# Designing a minibinder for a MoaD family protein

The target is a MoaD family protein from Halanaerobiales, possibly one domain of the full protein. Its binding site is a patch of aromatic and aliphatic side chains on beta strands, bordered by loops and helices.

Target sequence: MALIVKFYSLFKINLKSPGVEYELEGETTISKLIKKLDQDFDGYFSQKLLESDGSIAPGSIILVNGHNVIHLEGLETKIDNQDTVTLFPPSAGG

Starting design, a 91-residue helical minibinder: DEEEEEEILIEDLEAILELIIEAIEAGDKELVKQLVKQFVELLKKIKNPKNLKKLKKYIKERGKEMNSKKHKKFIKYFIKLVDIAIEIVSQ

Computed backbone of the complex, before any changes:
Amino acid sequence: MALIVKFYSLFKINLKSPGVEYELEGETTISKLIKKLDQDFDGYFSQKLLESDGSIAPGSIILVNGHNVIHLEGLETKIDNQDTVTLFPPSAGG
Amino acid sequence: DEEEEEEILIEDLEAILELIIEAIEAGDKELVKQLVKQFVELLKKIKNPKNLKKLKKYIKERGKEMNSKKHKKFIKYFIKLVDIAIEIVSQ
């Protein structure tokens, strides 16, 4: 009975962690999840996932149950316990 | 600890492959493109051919479980990509 947050790519490597699980007290949003991750990981997630204007960074991937949030409600996409959120930072273009 | 990093990368690549399979099934062509880009960028970071051969084995075994013609095409593509990566790092 938890929100599952999976870390991929540089998130997984740099944090040496496959992810975290949160027990939510009710429905929340991707925006609020990022704030919670920032508290737990010293601002790292907003730095990679968001532009300075608060929009989703180009090249990042945020999935809710396999669906990219850009096709849902973006940062206001609703999530709750038993959902899976998947996070990729922008790819390191070469 | 580059060996530890490569083990994490291989696990990540395997998980990304599963996400690509799901995205293909869902018909999300844009997500497939995004995930393939992530896959290729991580694949470039593998220097040890033993780890690439391990990944190739995973992809081949996964391909045996596929009954969709579309998925089988993508499996063949990923095997070719890994073969190229093996050739490059073995030079």
């Amino acid at each position: 009975m938890a929100l599952i947050v999976k870390f991929y790519s540089l998130f997984k490597i740099n944090l040496k962690s496959p992810g975290v699980e949160y027990e939510l007290e009710g429905e929340t949003t991707i925006s609020k999840l990022i704030k919670k991750l920032d508290q737990d990981f010293d601002g790292y997630f907003s730095q990679k996932l968001l532009e300075s204007d608060g929009s989703i960074a180009p090249g990042s991937i945020i999935l809710v149950n396999g669906h990219n949030v850009i096709h849902l409600e973006g940062l206001e996409t609703k999530i709750d316990n038993q959902d899976t959120v998947t996070l990729f930072p922008p790819s390191a273009g070469g | 600890d580059e060996e530890e990093e490569e083990e994490i990368l291989i696990e990540d690549l395997e998980a990304i492959l599963e996400l690509i399979i799901e995205a293909i099934e869902a018909g999300d062509k844009e997500l497939v493109k995004q995930l393939v880009k992530q896959f290729v960028e991580l694949l470039k970071k593998i220097k040890n051919p033993k780890n690439l051969k391990k990944l190739k084995k995973y992809i081949k075994e996964r391909g045996k479980e596929m009954n969709s013609k579309k998925h089988k095409k993508f499996i063949k593509y990923f095997i070719k990509l890994v073969d190229i990566a093996i050739e490059i790092v073995s030079q």

Every complex here is a computed model, and every outcome is a prediction rather than a measurement.

The binder's first helix lies against target Tyr8, Lys12, Ile13 and Phe88. Its second covers target Ile61, Leu63 and Phe88 and reaches the loop at Ser91. Each trial makes mutations in the template, the best binder design so far.

## The two helices and their connecting loop

What do p.Ile8Leu and p.Asp12Gln in the first helix do alongside p.Asp28Tyr in the loop?

Result: Binding is predicted to weaken sharply, and the template stays. Binder Ile8 normally rests on target Lys12 and Ile13, while binder Asp28 grazes target His71. Binder Asp12 forms a salt bridge with target Lys12 and a hydrogen bond to the target's Ser9 backbone. Neutral glutamine cannot keep that charge pairing, a plausible cost, but the variant has no reliable placement to inspect.

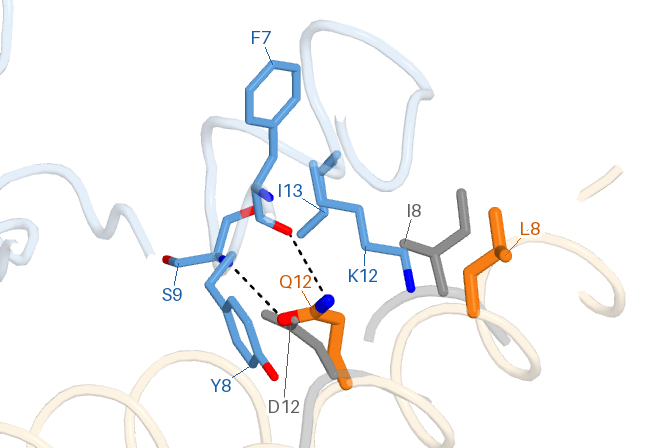
Mutations p.Asp12Gln and p.Ile8Leu near target Tyr8, Ser9, Lys12 and Ile13, with old side chains gray, new ones orange and target residues blue. In every panel, a dashed line is a polar contact in that particular model; the discussion ignores those that don't recur across predictions.

How do p.Leu9Ile, p.Asp28Arg and p.Gln34Asp fare together?

Result: The predicted effect is strongly negative, with no dependable binding mode. In the template, Leu9 touches target Ile13, and second-helix Gln34 lies against target Ile61 while hydrogen bonding to target Asn68. A shorter aspartate might not reach, though the other mutations could also contribute.

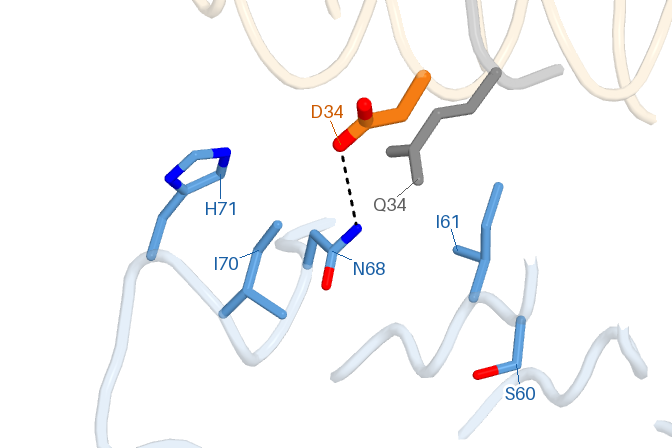
Mutation p.Gln34Asp near target Ser60, Ile61 and Asn68.

What does p.Lys37Arg do in the second helix?

Result: Expected affinity is about the same, so the template stays. Lysine only brushes target Ser91, and the equally positive arginine finds no lasting partner.

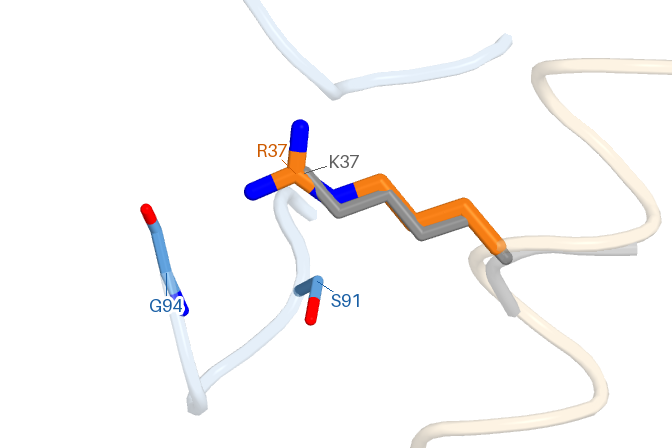
Mutation p.Lys37Arg near target Ser91 and Gly94.

What about p.Lys33Tyr, one turn earlier?

Result: The modelled interaction is essentially unchanged, and the mutation is not kept. Neither side chain holds a target contact. Binder Gln38 loses its packing against target Ile61 without evident cost.

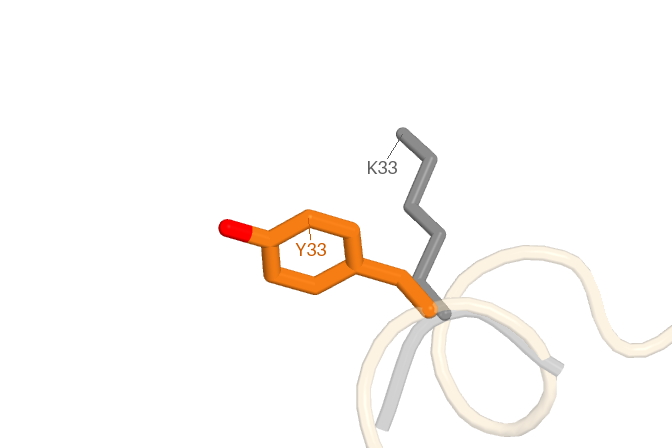
Mutation p.Lys33Tyr, with no target residue close enough to draw.

## The strand surface and its borders

How does the second helix take p.Leu31Phe?

Result: This mutation alone is expected to reduce affinity greatly. Binder Leu31 sits against target Leu63, whereas the variant cannot be placed with confidence. Both side chains are hydrophobic, so the rigid, bulkier ring probably fits this spot poorly.

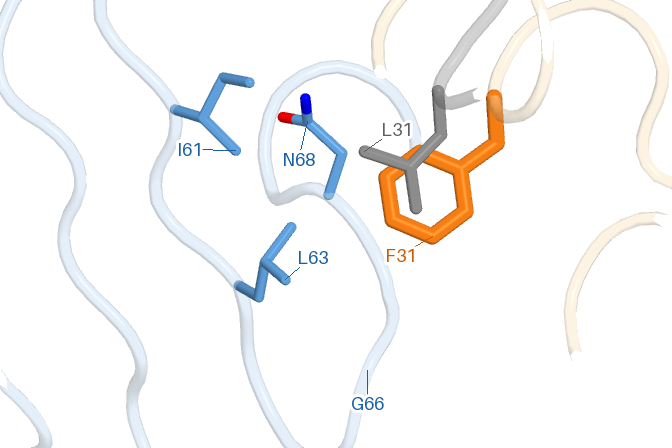
Mutation p.Leu31Phe near target Ile61, Leu63 and Asn68.

What happens with p.Leu9Met, p.Asp12Glu and p.Leu19Ala in the first helix?

Result: The set is computed to be highly unfavorable and yields no convincing complex. Alanine probably gives up binder Leu19's packing against target Tyr8 and Phe88. Glutamate keeps the charge that pairs with target Lys12 but lengthens the reach, while methionine adds flexibility beside target Ile13. Their effects cannot be separated.

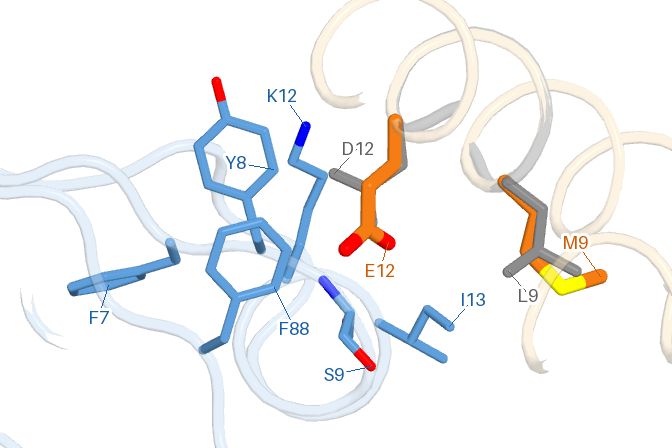
Mutations p.Asp12Glu and p.Leu9Met, overlaid on the template's pose, near target Tyr8, Lys12 and Ile13.

What follows from p.Glu41Ala in the second helix?

Result: The predicted effect is neutral, and the template stays. Glutamate lies against target Ser91 and alanine hardly reaches it, suggesting that this contact contributes little.

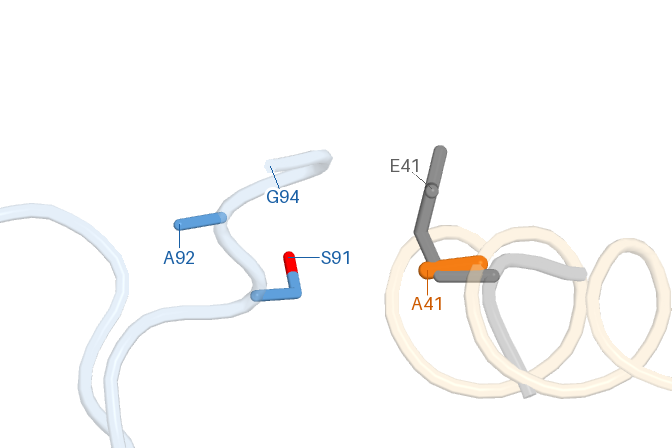
Mutation p.Glu41Ala near target Ser91, Ala92 and Gly94.

How does the binder respond to p.Asp28His, p.Leu31Tyr and p.Gln38Phe?

Result: The modelled interaction gets much weaker, and its geometry becomes uncertain. Binder Gln38 normally nestles among target Ile61, Phe88 and Ser91 and hydrogen bonds to the target's Pro89 backbone. Phenylalanine's side chain cannot make that bond, and tyrosine may repeat the difficulty of a ring at binder position 31.

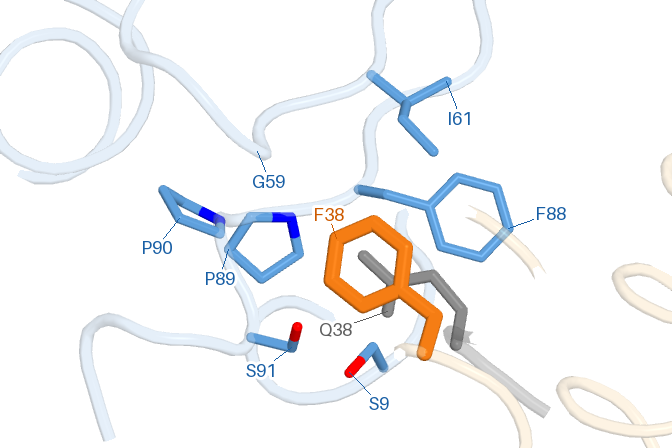
Mutation p.Gln38Phe near target Ile61, Phe88, Pro89 and Ser91.

What is the effect of p.Ile8Leu, p.Ala15Lys and p.Leu31Glu?

Result: Affinity is expected to fall steeply, and no trustworthy arrangement emerges. Charged residues replace binder Ala15, which touches target Tyr8, and binder Leu31, which touches target Leu63. Burying glutamate against a leucine could be especially costly, though this trial does not isolate it.

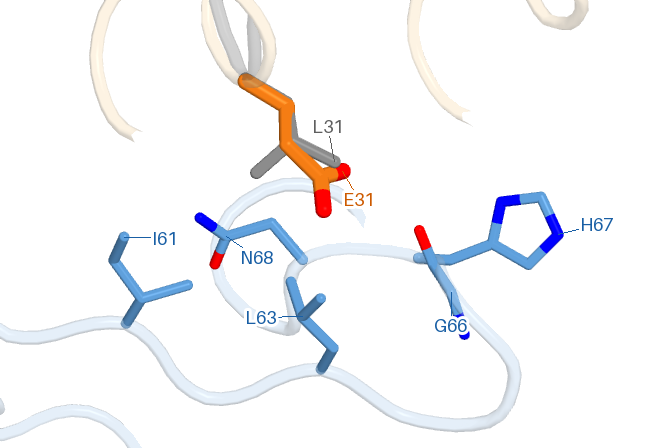
Mutation p.Leu31Glu, overlaid on the template's pose, near target Ile61 and Leu63.

Where do p.Leu9Phe, p.Leu35Ala and p.Lys37Asp lead?

Result: They are predicted to weaken binding severely, leaving the binder's position unresolved. Trimming second-helix Leu35 may remove its hydrophobic contact with target Phe88. Added bulk beside target Ile13 and a reversed charge near target Ser91 are other possible causes.

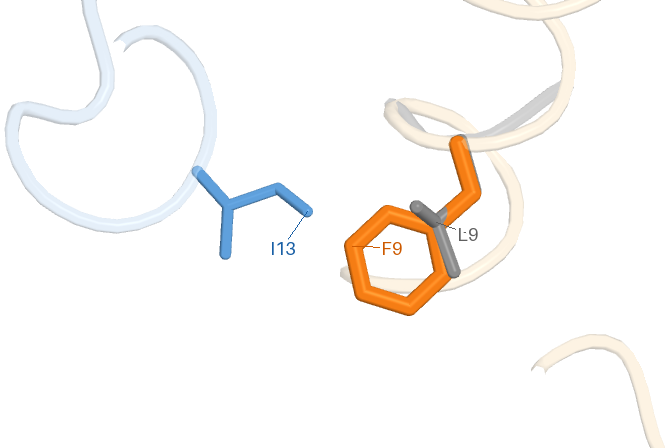
Mutation p.Leu9Phe, overlaid on the template's pose, near target Ile13.

How do p.Leu31Val, p.Leu35Lys and p.Leu42Lys affect the second helix's face?

Result: The computed effect is very unfavorable, with no credible docking. These binder leucines meet target Leu63, Phe88 and Ser9, respectively. Shortening one and charging the others probably disrupts a nonpolar stripe along the helix.

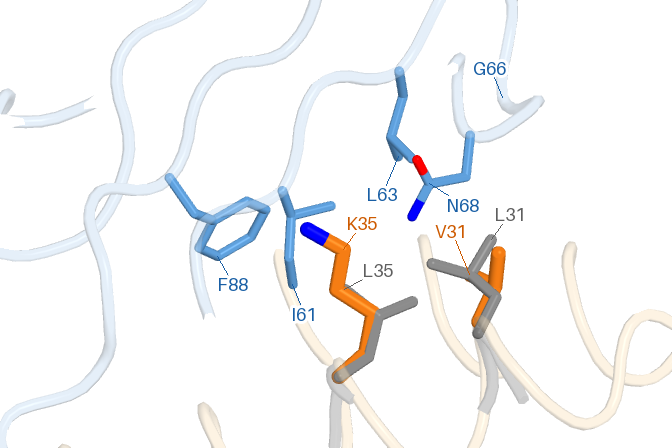
Mutations p.Leu31Val and p.Leu35Lys, overlaid on the template's pose, near target Ile61, Leu63 and Phe88.

What about p.Leu35His, p.Glu41Asp and p.Leu42Phe?

Result: Predicted binding is far weaker, and the complex is again poorly defined. Polar histidine may be a poor replacement for leucine against target Phe88, and phenylalanine may crowd target Ser9. Binder position 41 is a less likely cause, since it tolerates alanine.

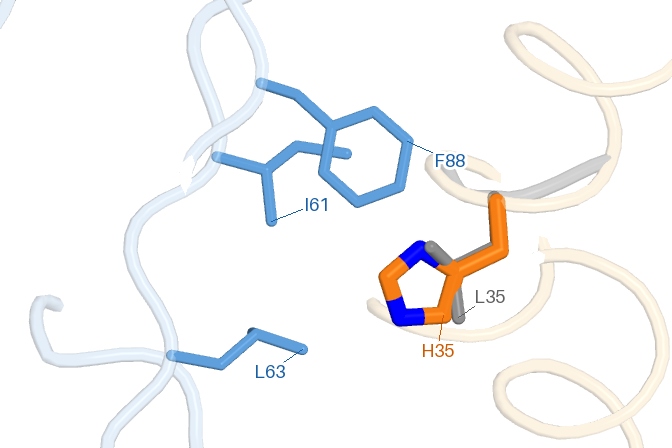
Mutation p.Leu35His, overlaid on the template's pose, near target Ile61, Leu63 and Phe88.

## The rim of the site

What does p.Ala26Gln do at the end of the first helix?

Result: It is expected to enhance affinity and joins the template. Alanine has no stable target contact, but the longer, polar glutamine hydrogen bonds to the backbone of target Gly66 and leans on target His67. Binder Asp28 also gains a hydrogen bond to target His71, and binder Leu35 now meets target Ile61, suggesting a snugger fit nearby.

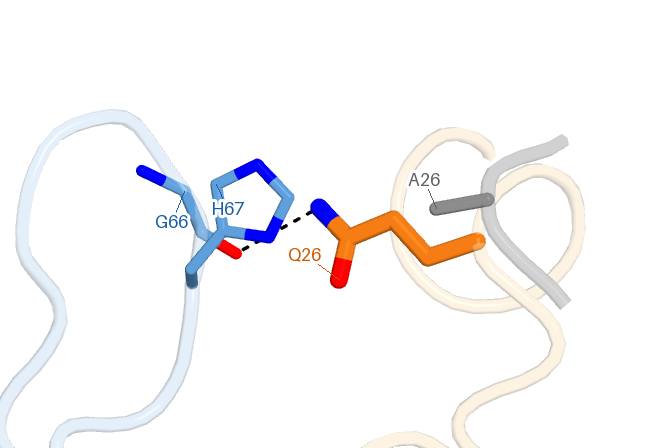
Mutation p.Ala26Gln near target Gly66 and His67.

How do p.Asp1Ser, p.Leu9Ile and p.Lys37Arg combine?

Result: The predicted effect is positive, and all three are carried forward. The contacts do not explain why: binder position 1 stays free of the target, position 9 still meets target Ile13, and position 37 skims target Ser91 while losing a faint touch on target Gly93. Isoleucine's acceptance here suggests that the earlier loss involving p.Leu9Ile owes more to p.Asp28Arg or p.Gln34Asp.

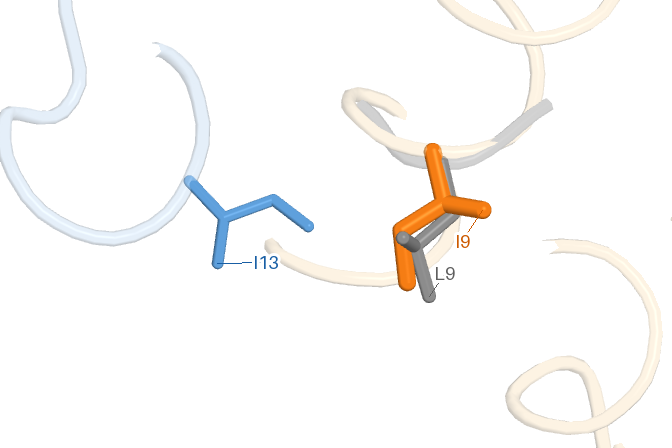
Mutation p.Leu9Ile near target Ile13.

## The aromatic center and the surrounding helices

What comes of p.Leu35Met, p.Gln38Glu and p.Glu41Met?

Result: The modelled interaction gets weaker, so the template stays. Binder Met35 only grazes target Ile61 and Phe88, where leucine packs. Binder Glu38 keeps a hydrogen bond to target Ser9 and adds one to Ser91, but loses the target's Ile61 contact and Pro89 backbone bond, probably because a carboxylate cannot donate to a carbonyl. Binder Met41 still meets target Ser91. Elsewhere, binder Leu31 gains contact with target Ile61, while binder Gln34 loses its bond to target Asn68.

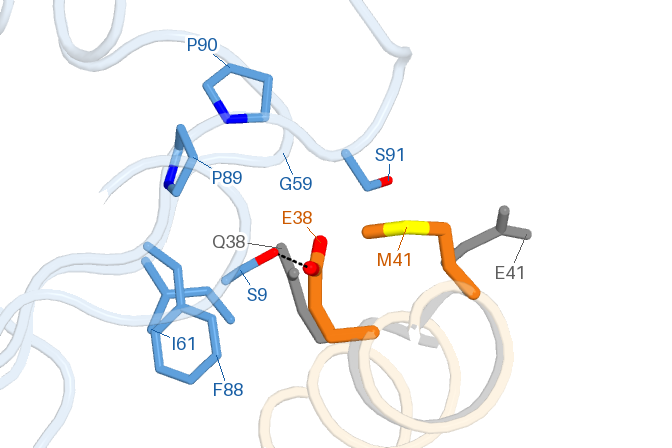
Mutations p.Gln38Glu and p.Glu41Met near target Ser9, Phe88, Pro89 and Ser91.

How do p.Ala15Val, p.Leu35Phe and p.Arg37Tyr fare?

Result: They are computed to be strongly unfavorable and are dropped. Binder Phe35 adds target Leu63 to its contacts, binder Val15 still touches target Tyr8, and binder Tyr37 remains marginal. However, binder Ile16 and Leu19 both lose target Tyr8, so the added bulk may lever the first helix away.

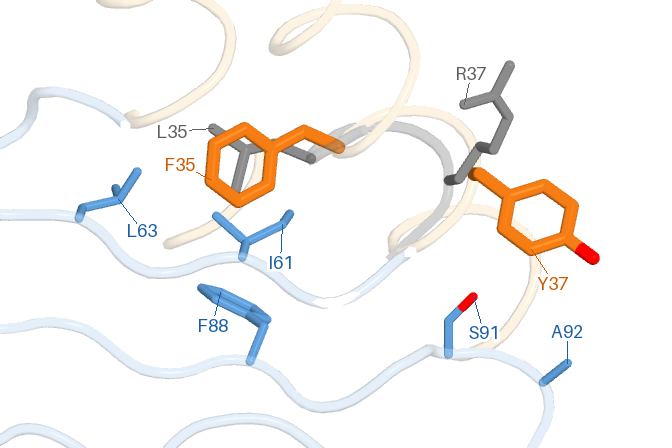
Mutations p.Leu35Phe and p.Arg37Tyr near target Ile61, Leu63, Phe88 and Ser91.

What happens with p.Ala15Asp, p.Leu19Phe and p.Phe39Met?

Result: Binding is predicted to strengthen, and this variant becomes the template. Binder Asp15 keeps alanine's packing against target Tyr8 and adds a hydrogen bond to it. Binder Phe19 retains target Tyr8 and Phe88, and its broad ring also reaches target Leu63 and Thr86. Binder Gln34 gains a bond to the target's Ser60 backbone, although binder Ile16 loses target Tyr8. The new contacts plausibly explain the gain, but second-helix position 39, which has no lasting target contact either way, could act indirectly.

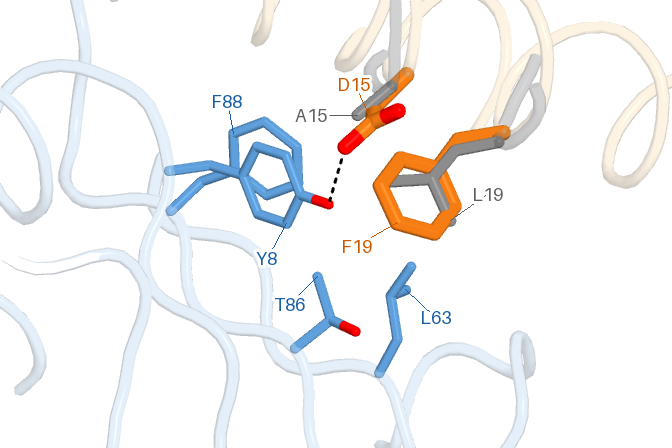
Mutations p.Leu19Phe and p.Ala15Asp near target Tyr8, Leu63, Thr86 and Phe88.

What does p.Lys53Arg do in the third helix?

Result: Expected affinity holds about level, and the template stays. Neither positively charged side chain engages the target steadily.

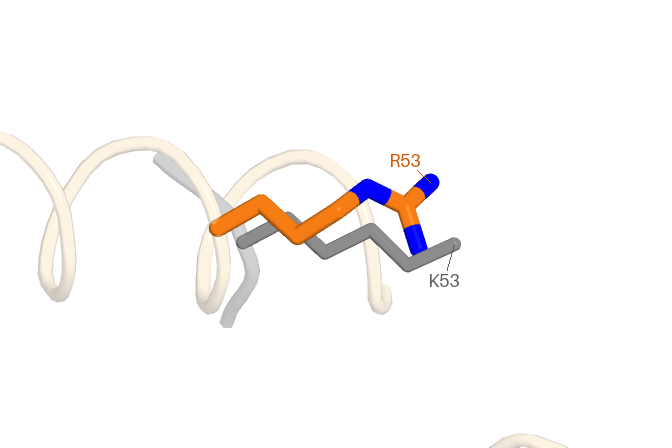
Mutation p.Lys53Arg, with no target residue close enough to draw.

## The whole interface

The best design carries p.Asp1Ser, p.Leu9Ile, p.Ala15Asp, p.Leu19Phe, p.Ala26Gln, p.Lys37Arg and p.Phe39Met. Its interface is confidently modelled, and its predicted binding is far stronger than the starting design's.

Final sequence: SEEEEEEIIIEDLEDILEFIIEAIEQGDKELVKQLVRQMVELLKKIKNPKNLKKLKKYIKERGKEMNSKKHKKFIKYFIKLVDIAIEIVSQ

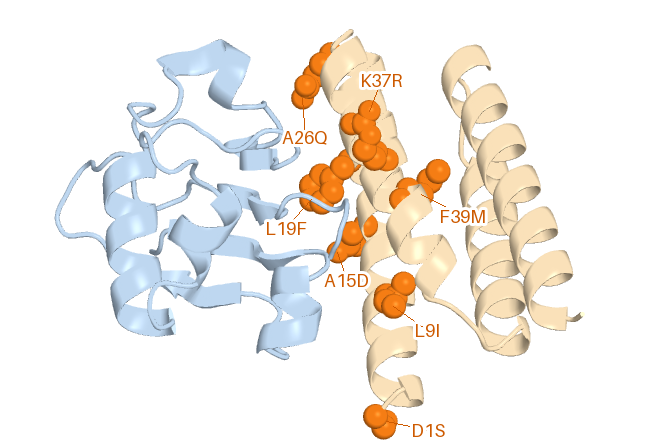
The final complex, with the target pale blue, the binder pale orange and side chains that differ from the start as orange spheres.

The predictions favor a closely fitted hydrophobic center: binder Ile16, Phe19, Leu31 and Leu35 over target Tyr8, Ile61, Leu63 and Phe88. Beside it, aliphatic binder Ile8 and Ile9 meet target Lys12 and Ile13.

Around that center they favor polar side chains of suitable reach. Binder Asp12, Asp15 and Asp28 pair with target Lys12, Tyr8 and His71, respectively. Binder Gln26, Gln34 and Gln38 bond to the target backbone at Gly66, Ser60 and Pro89. Of the gains, only Gln26 is isolated by a single mutation. Binder positions 33, 37, 41 and 53 each tolerate the single swap tried.

The clearest thing to avoid is phenylalanine at binder position 31. With less certainty, since the mutations come in groups, the predictions also disfavor other replacements of binder Leu31 or Leu35, shrinking position 19, and giving up Asp12, Gln34 or Gln38.